User: The target is bacterial 5-hydroxyisourate hydrolase: MTHLTTHVLDSVCGEPAAGIAVTLAAAATPLAHGATDSDGRLALGPDRLEPGEYSLTFRTGDYFAARGTASFHPSVTVTFTVDDSGRHLHVPLLLSPFAYSTYRGS

The starting antibody Fv is: VH: QVQLQQSGPRLVRPSQTLSLTCAISGDSIKKWLNAWSWIRQSPSRGLEWLGRTFFASLPHNDYAVSVKSRITVNPDTSRNQFTLQLNSVTPEDTALYYCARHSIIKQDFDIWGQGTLVTVSS VL: QSALTQPASVSGSPGQSITISCTGTSSDIGAYGYVSWYQQHPDKAPKVLLYEVSKRPSGVSSRFSGSKSGNTASLTISGLQAEDQADYHCSSLASPTGYVFGGGTKLTVL

Predicted structure:
């Protein structure tokens, strides 16, 4: 089971945001790359991440540009900490053209 | 205990390819968040990072701009080792070459090989 | 030429404290919090003393400490001992995929 998952919801239309390019990095070093599926979901990285500070970068500007929608953020980067518990970590994104929200899911 | 053991020729002629091997014991070349680097040292340049290989979801390589056109770092997962190939060498490539484990989380070089002095001359 | 500037040599007496500077640019030390320090005795490979500016790996004496301000990082060695006589190198991340080192500092314990 992959340690890290995300889910991107397009909050304007209430639909999953499919095809968003996402990069996992640690200490500026890219580790893994993927894109959200038809349900707006992505599992990224190994089954176990070492404790430390990581980031997810979502290429949200490209998503809106492909749909002809003006948007403010060319990308969204969410920085988060992995502790030594080994518990699964869900880092979702609620996405609008000029705003976003993220939170620690379960 | 993690150890890095280097091997390879110590004399290389100008215009040829410098090839070195680093064997890893006590750790796996495929382990996430460990990269495997080559670093060289000379009196005129000091320590100089050349490049690395590492595994994440896919294998990755990164190379210093100064040598990017001439360098290849190749992993060999079956032998748990990695190699340096530096093409078209000149006497300026004469140096003490090290392999090192490169922690991605810490961005440091925490385990080093013994070093190999490579001389480039005719 | 090294990308980071260190003094060529420093000296101190047993029991004293010394500081070695490492000056870079806004593109390396100034941009990243990933400065490391290495100790190198003659004919030996470097050994990491500090990472992430000031963090010590397990087994490294608390006599070694580090700091950074702007484009300059510093290594401080307190309570100098004879075995501290060595070369000291700083390094920094310089891009997401690039690393630079200082020219090295020879420490002499008098």
């Amino acid at each position: 089971m992959t340690h890290l998952t995300t889910h991107v919801l397009d909050s304007v239309c209430g639909e999953p945001a499919a095809g968003i390019a996402v990069t996992l990095a640690a200490a500026a070093t890219p580790l893994a790359h993927g894109a959200t599926d038809s349900d707006g979901r992505l599992a990224l990285g190994p089954d176990r991440l070492e404790p430390g500070e990581y980031s997810l970068t979502f290429r949200t500007g490209d998503y809106f540009a492909a749909r002809g929608t003006a948007s403010f953020h060319p990308s969204v980067t969410v920085t988060f900490t992995v502790d030594d518990s080994g518990r699964h970590l869900h880092v979702p994104l609620l996405l609008s053209p000029f705003a976003y929200s993220t939170y620690r899911g379960s | 205990q993690v150890q890095l053991q280097q091997s390879g020729p110590r004399l290389v002629r100008p215009s040829q390819t410098l090839s070195l091997t680093c064997a890893i014991s006590g750790d796996s070349i495929k382990k996430w968040l460990n990269a495997w680097s080559w670093i060289r040292q000379s009196p005129s340049r000091g320590l100089e990072w050349l490049g690395r290989t590492f595994f994440a979801s896919l294998p990755h390589n990164d190379y210093a701009v100064s040598v990017k056109s001439r360098i290849t770092v190749n992993p060999d997962t079956s032998r748990n080792q990695f190699t340096l190939q530096l093409n078209s060498v000149t006497p300026e490539d004469t140096a003490l070459y090290y392999c090192a484990r490169h922690s991605i989380i810490k961005q440091d070089f925490d385990i080093w090989g013994q070093g190999t002095l490579v001389t480039v001359s005719s | 030429q090294s990308a980071l500037t260190q003094p060529a040599s420093v000296s101190g007496s047993p029991g004293q404290s010394i500081t070695i500077s490492c000056t870079g640019t806004s593109s390396d030390i100034g941009a990243y919090g990933y400065v490391s320090w290495y100790q190198q005795h003659p004919d030996k490979a470097p050994k990491v003393l500090l990472y992430e500016v000031s963090k010590r790996p397990s087994g490294v004496s608390s006599r070694f400490s580090g700091s950074k301000s702007g484009n300059t990082a510093s290594l401080t060695i307190s309570g100098l001992q004879a075995e501290d006589q060595a070369d000291y190198h700083c390094s920094s991340l310089a891009s997401p995929t690039g690393y630079v080192f200082g020219g090295g500092t020879k420490l002499t314990v008098l």

Model: Every structure and outcome here is a computed prediction, not a laboratory measurement.

User: With each chain numbered sequentially, H: and L: marking the heavy and light chains, and target residues unprefixed, the first trial pairs H:R52E with H:S57R. What happens?

Model: The pair is predicted to destabilize the complex severely, so the starting design remains the current lead. Both positions lie in CDR-H2, where H:R52 grazes target T29 and H:S57 rests against target A32. The variant cannot be placed reliably on the target, so its contacts are unknown, and neither charge change can be blamed alone.

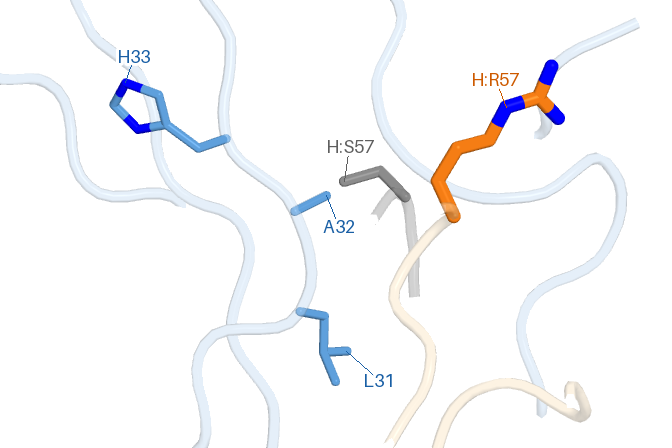
H:S57R is overlaid on the earlier design's pose near target L31, A32 and H33, with the old side chain gray, the new one orange and target residues blue. The close-ups each come from a single predicted structure, whose polar contacts are dashed; a bond that most other predictions lack is treated as absent in the text.

User: What about H:S57D on its own?

Model: Predicted affinity is higher, and H:S57D joins the current lead. Aspartate keeps serine's packing against target A32 and adds a hydrogen bond to the backbone of target H33. Its short carboxylate side chain is a good acceptor for a backbone NH, which plausibly suits this strand.

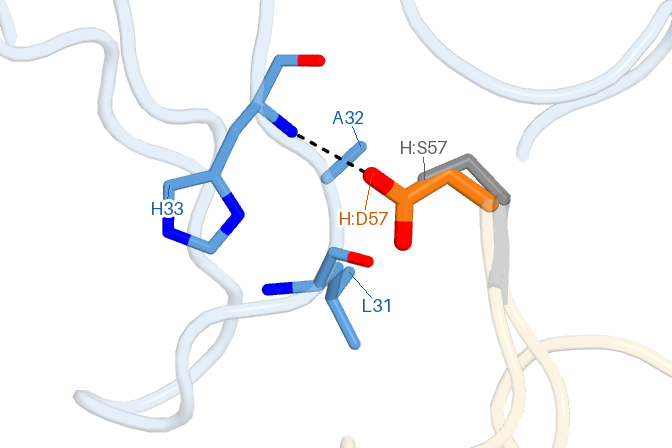
H:S57D is shown with target L31, A32 and H33.

User: How does H:I104Y fare in CDR-H3?

Model: It underperforms badly in silico, so isoleucine stays. H:I104 packs against target T29 and L31, whereas the tyrosine variant has no dependable binding pose. A long ring with a polar tip may not fit a space suited to a compact aliphatic side chain.

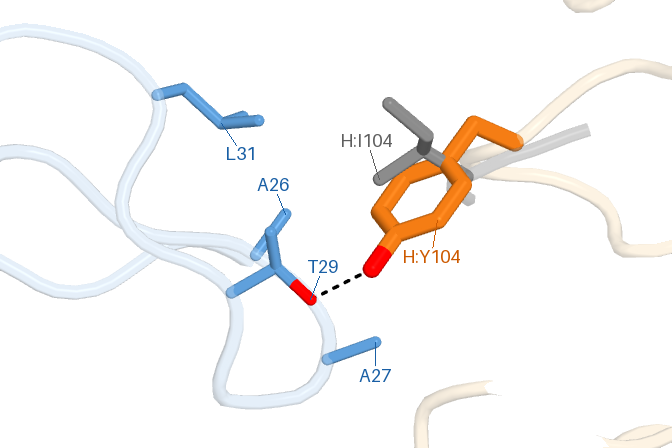
H:I104Y appears beside target A26, A27, T29 and L31.

User: And H:L33F in CDR-H1?

Model: This edit is predicted to stabilize the complex and is carried forward. Leucine contacts target L31, E50 and Y54. Phenylalanine keeps those and also reaches target loop residues P46 and L49. The broader ring seems to fill the space between the strands and the loop more completely.

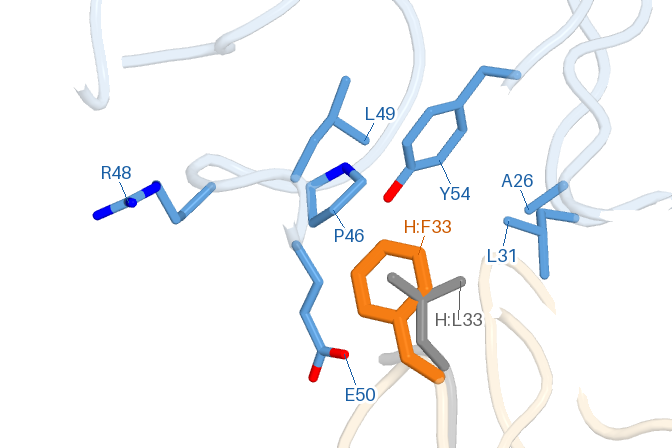
H:L33F is shown among target A26, L31, P46, R48, L49, E50 and Y54.

User: What does L:Y99R do in CDR-L3?

Model: It is predicted to be harmless but no help, and the current lead is unchanged. Neither residue touches the target consistently. Elsewhere, H:D57 gains a further hydrogen bond to target H33, while bonds from H:Q107 to the target A27 backbone and from the L:P96 backbone to target T29 disappear. These shifts may roughly offset each other.

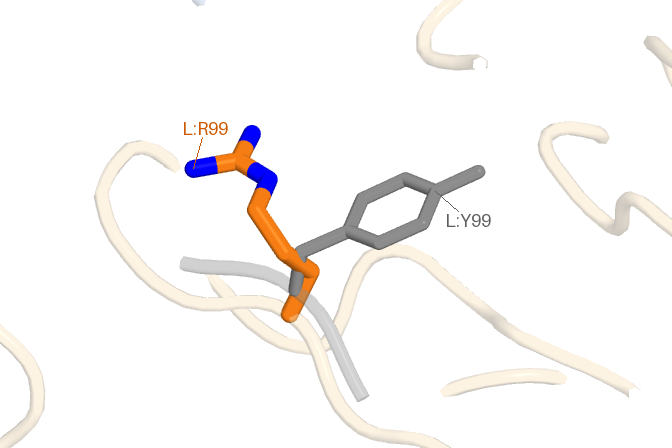
L:Y99R is shown with no target residue near enough to draw.

User: Back in CDR-H2, how does H:F54T compare?

Model: Predicted affinity is lower, so phenylalanine is retained. Its ring lies against target T29, while threonine makes no lasting contact. The smaller side chain probably cannot reach the strand.

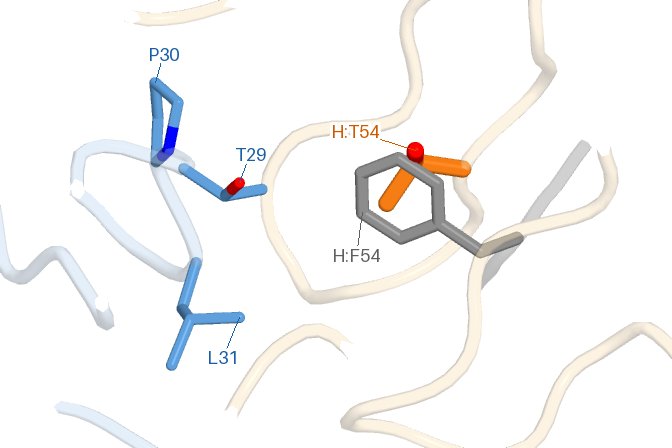
H:F54T appears with target T29, P30 and L31.

User: What happens with L:L93R in CDR-L3?

Model: The edit is predicted to be harmful and is left out. Leucine only brushes target A27 and A28, while arginine hydrogen-bonds to the A27 backbone and to T29. However, H:Q107 and the L:P96 backbone both lose their bonds to target T29. Arginine may simply displace existing partners while bringing a charge that is costly to bury.

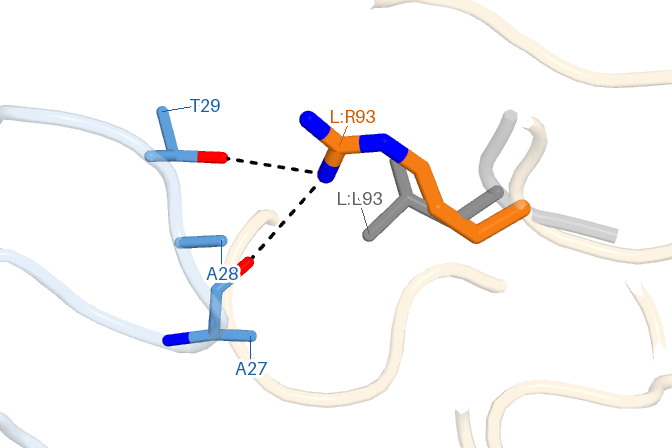
L:L93R is shown beside target A27, A28 and T29.

User: How about H:R52L?

Model: It underperforms the current lead in silico, so arginine stays. H:R52 only skims target T29, and leucine has no consistent contact. The packing of H:I104 against target L31 is also lost, along with the L:P96 backbone bond to target T29. This suggests that arginine helps position neighbouring binder loops despite its light direct contact.

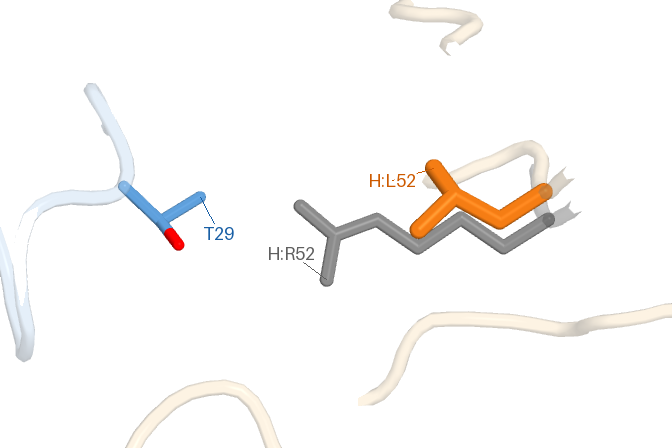
H:R52L is drawn with target T29.

User: What is the result for H:D57I?

Model: Predicted affinity is much lower, and the edit is dropped. Isoleucine still packs against target A32, but loses aspartate's bond to the target H33 backbone and the backbone-to-backbone bond that the current lead makes here with target L31. The L:P96 bond to target T29 also goes. Nonpolar packing apparently cannot replace polar pairing along this strand.

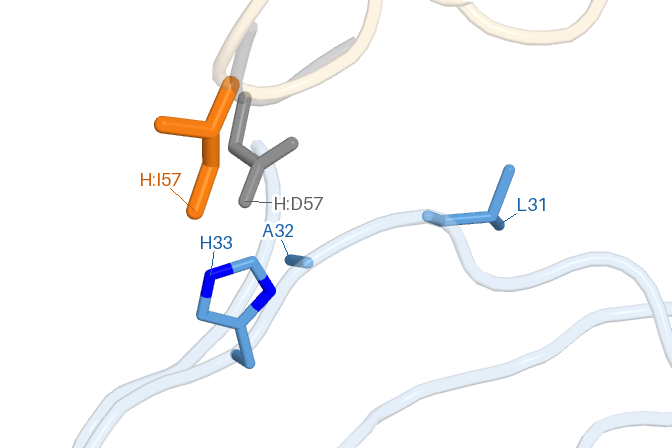
H:D57I appears alongside target L31, A32 and H33.

User: And H:Q107S in CDR-H3?

Model: This variant outperforms in silico and becomes the current lead. Glutamine packs against target A27 and hydrogen-bonds to its backbone and to target T29, while serine hardly reaches A27. The L:P96 bond to target T29 is lost too. In exchange, H:R52 now bonds to target T29, and H:D57 gains another bond to target H33. The smaller residue may let CDR-H2 settle more favorably against the strand.

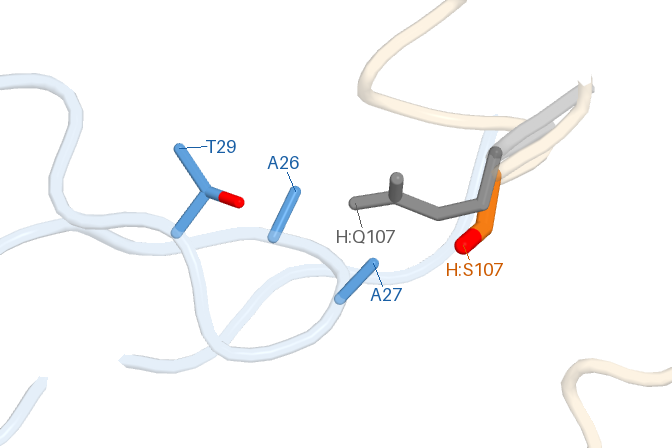
H:Q107S is shown with target A26, A27 and T29.

User: How do H:D57T and L:Y99N fare together?

Model: They are predicted to destabilize the complex, and neither is kept. Threonine only grazes target L31 and A32, giving up aspartate's hydrogen bonds to L31 and H33. Asparagine loses tyrosine's faint contact with target T29, and H:W32 no longer packs against target A32. The missing bonds make H:D57T the likelier cause, though this trial does not separate the edits.

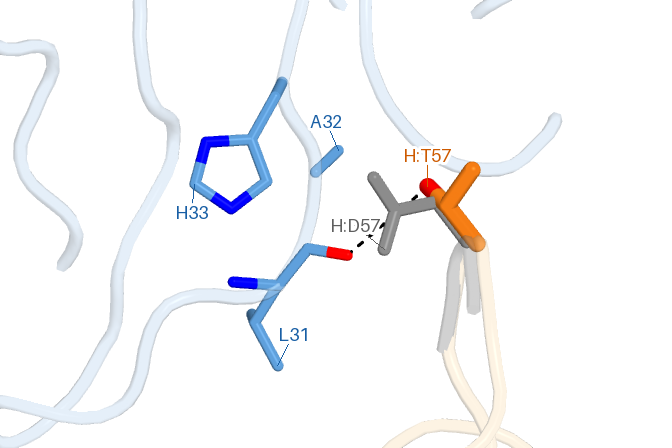
H:D57T is drawn near target L31, A32 and H33.

User: What about combining H:F33N and H:R52E?

Model: The combination is predicted to be very harmful, so the current lead stands. Beforehand, H:F33 packs across target L31, P46, L49, E50 and Y54, and H:R52 bonds to target T29. Afterwards, no trustworthy pose emerges. Replacing the ring with a small amide or reversing the charge could each be responsible.

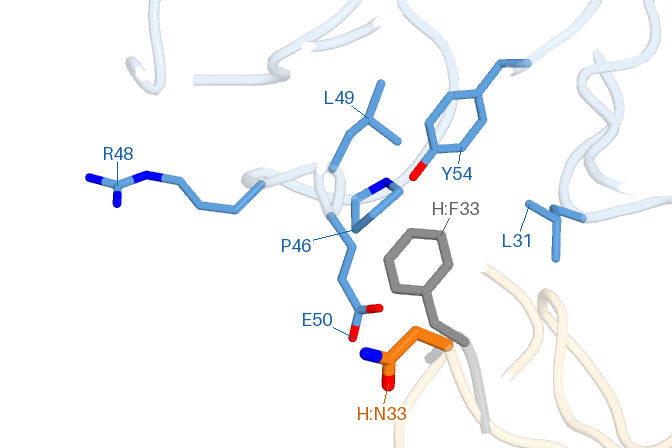
H:F33N is overlaid on the earlier design's pose with target L31, P46, R48, L49, E50 and Y54.

User: What does L:Y99R do now that H:S107 is present?

Model: Predicted affinity is about the same, so tyrosine stays. It lightly touches target T29, and arginine just brushes target A27 and T29. Such marginal contacts fit a tolerant position at the rim of the interface.

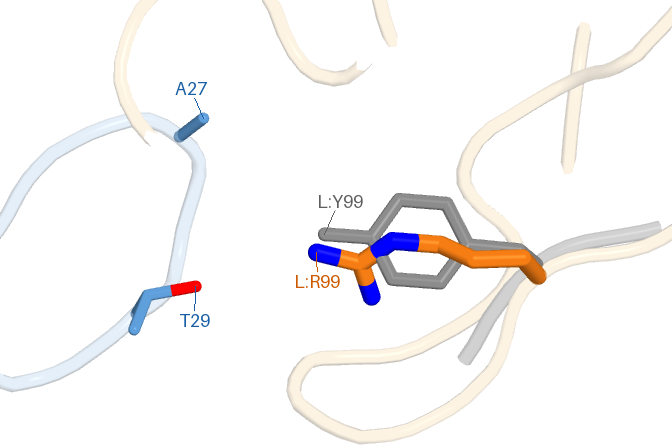
L:Y99R appears with target A27 and T29.

User: How does H:D57F compare?

Model: It underperforms by a wide margin in silico, and aspartate is retained. Phenylalanine preserves the backbone-to-backbone bond with target L31, but loses the packing against target A32 and the hydrogen bonds to target H33. As with isoleucine, the likely problem is a side chain with no acceptor to offer the strand.

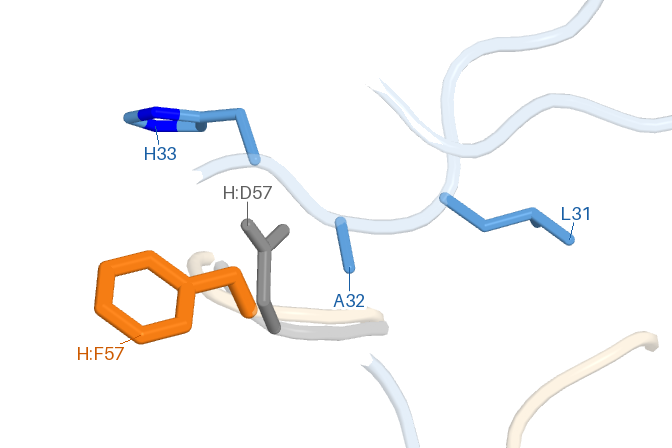
H:D57F is shown beside target L31, A32 and H33.

User: What happens when H:H60Y is paired with L:Y99R?

Model: The pair is predicted to be helpful, and both edits enter the current lead. In CDR-H2, histidine only skims target P30 and H33, whereas tyrosine packs against H33, perhaps thanks to its larger ring. L:R99 grazes target A27 and T29, much as L:Y99 grazes T29. Since L:Y99R alone makes little difference on the same background, H:H60Y probably supplies the gain, although the two could cooperate.

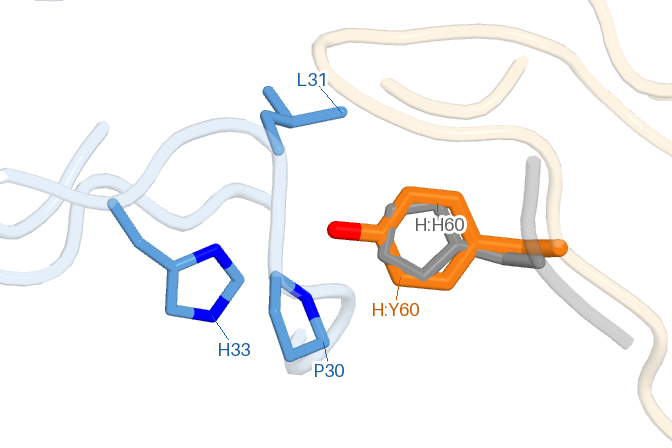
H:H60Y is drawn with target P30, L31 and H33.

User: And H:R52Y together with H:Y60E?

Model: Predicted affinity is far lower, so neither is adopted. The H:R52 hydrogen bond to target T29 and the H:Y60 packing against target H33 both fade to glancing contacts. H:A56 also loses its packing against target L31, and H:D57 loses its backbone bond to target L31 and its packing against A32. CDR-H2 appears to loosen along the strand, but each edit's share is unknown.

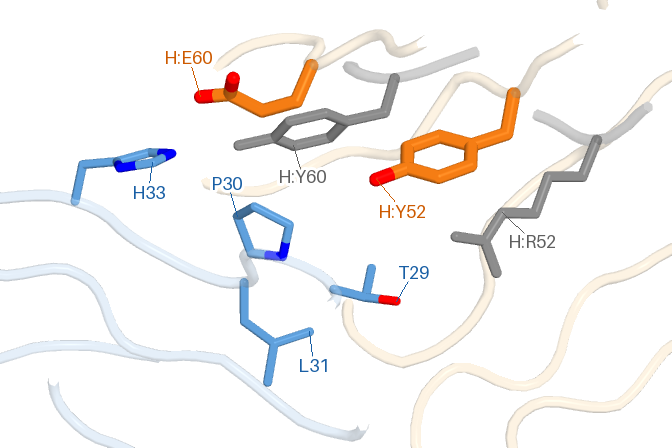
H:Y60E and H:R52Y appear with target T29, P30, L31 and H33.

User: What does L:Y34F do in CDR-L1?

Model: It performs about level with the current lead in silico and is not carried forward. Both rings pack against target A27, suggesting that the tyrosine hydroxyl contributes little.

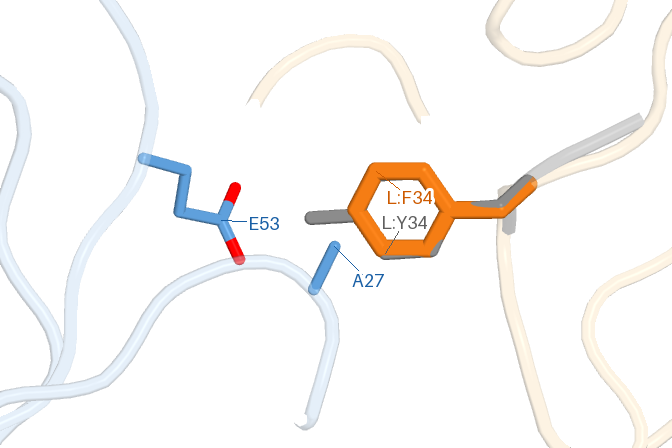
L:Y34F is shown near target A27 and E53.

User: Which design ranks best overall?

Model: The one carrying H:L33F, H:S57D, H:H60Y, H:Q107S and L:Y99R. Its predicted affinity is far higher than the starting design's, and its interface is modelled with confidence.

Its sequence is: VH: QVQLQQSGPRLVRPSQTLSLTCAISGDSIKKWFNAWSWIRQSPSRGLEWLGRTFFADLPYNDYAVSVKSRITVNPDTSRNQFTLQLNSVTPEDTALYYCARHSIIKSDFDIWGQGTLVTVSS VL: QSALTQPASVSGSPGQSITISCTGTSSDIGAYGYVSWYQQHPDKAPKVLLYEVSKRPSGVSSRFSGSKSGNTASLTISGLQAEDQADYHCSSLASPTGRVFGGGTKLTVL

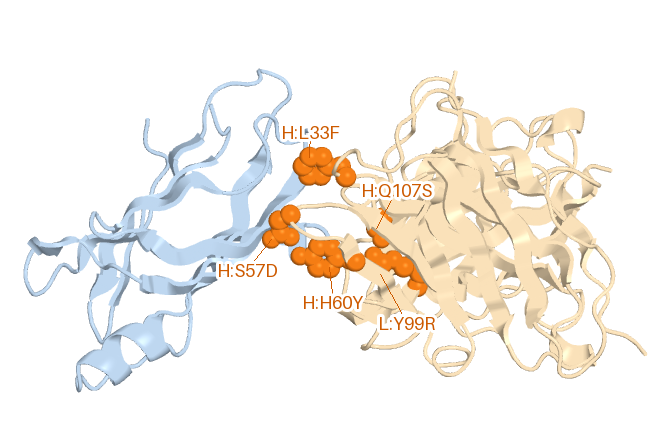
The whole final complex shows the target in pale blue and the binder in pale orange, with side chains that differ from the start as orange spheres.

User: What does this target want from a binder?

Model: The predictions favor polar pairing along the target strand from T29 to H33, flanked by nonpolar packing. H:D57 supplies a short acceptor for target H33 and pairs its backbone with target L31. H:R52 donates a hydrogen bond to target T29, while the rings of H:F54 and H:Y60 cover target T29 and H33 respectively.

Broad aromatic side chains at H:W32 and H:F33 bridge target L31 and the loop around P46. Aliphatic H:I104 packs against target T29 and L31, and H:I105 against target Y54. Near target A27, the predictions favor a small residue such as H:S107 and accept either tyrosine or phenylalanine at L:34. L:99 tolerates tyrosine or arginine.

They disfavor hydrophobic replacements for H:D57, leucine for H:R52, shrinking H:F54 to threonine, enlarging H:I104 to tyrosine, and arginine at L:93. A new hydrogen bond is best judged together with the contacts it displaces elsewhere.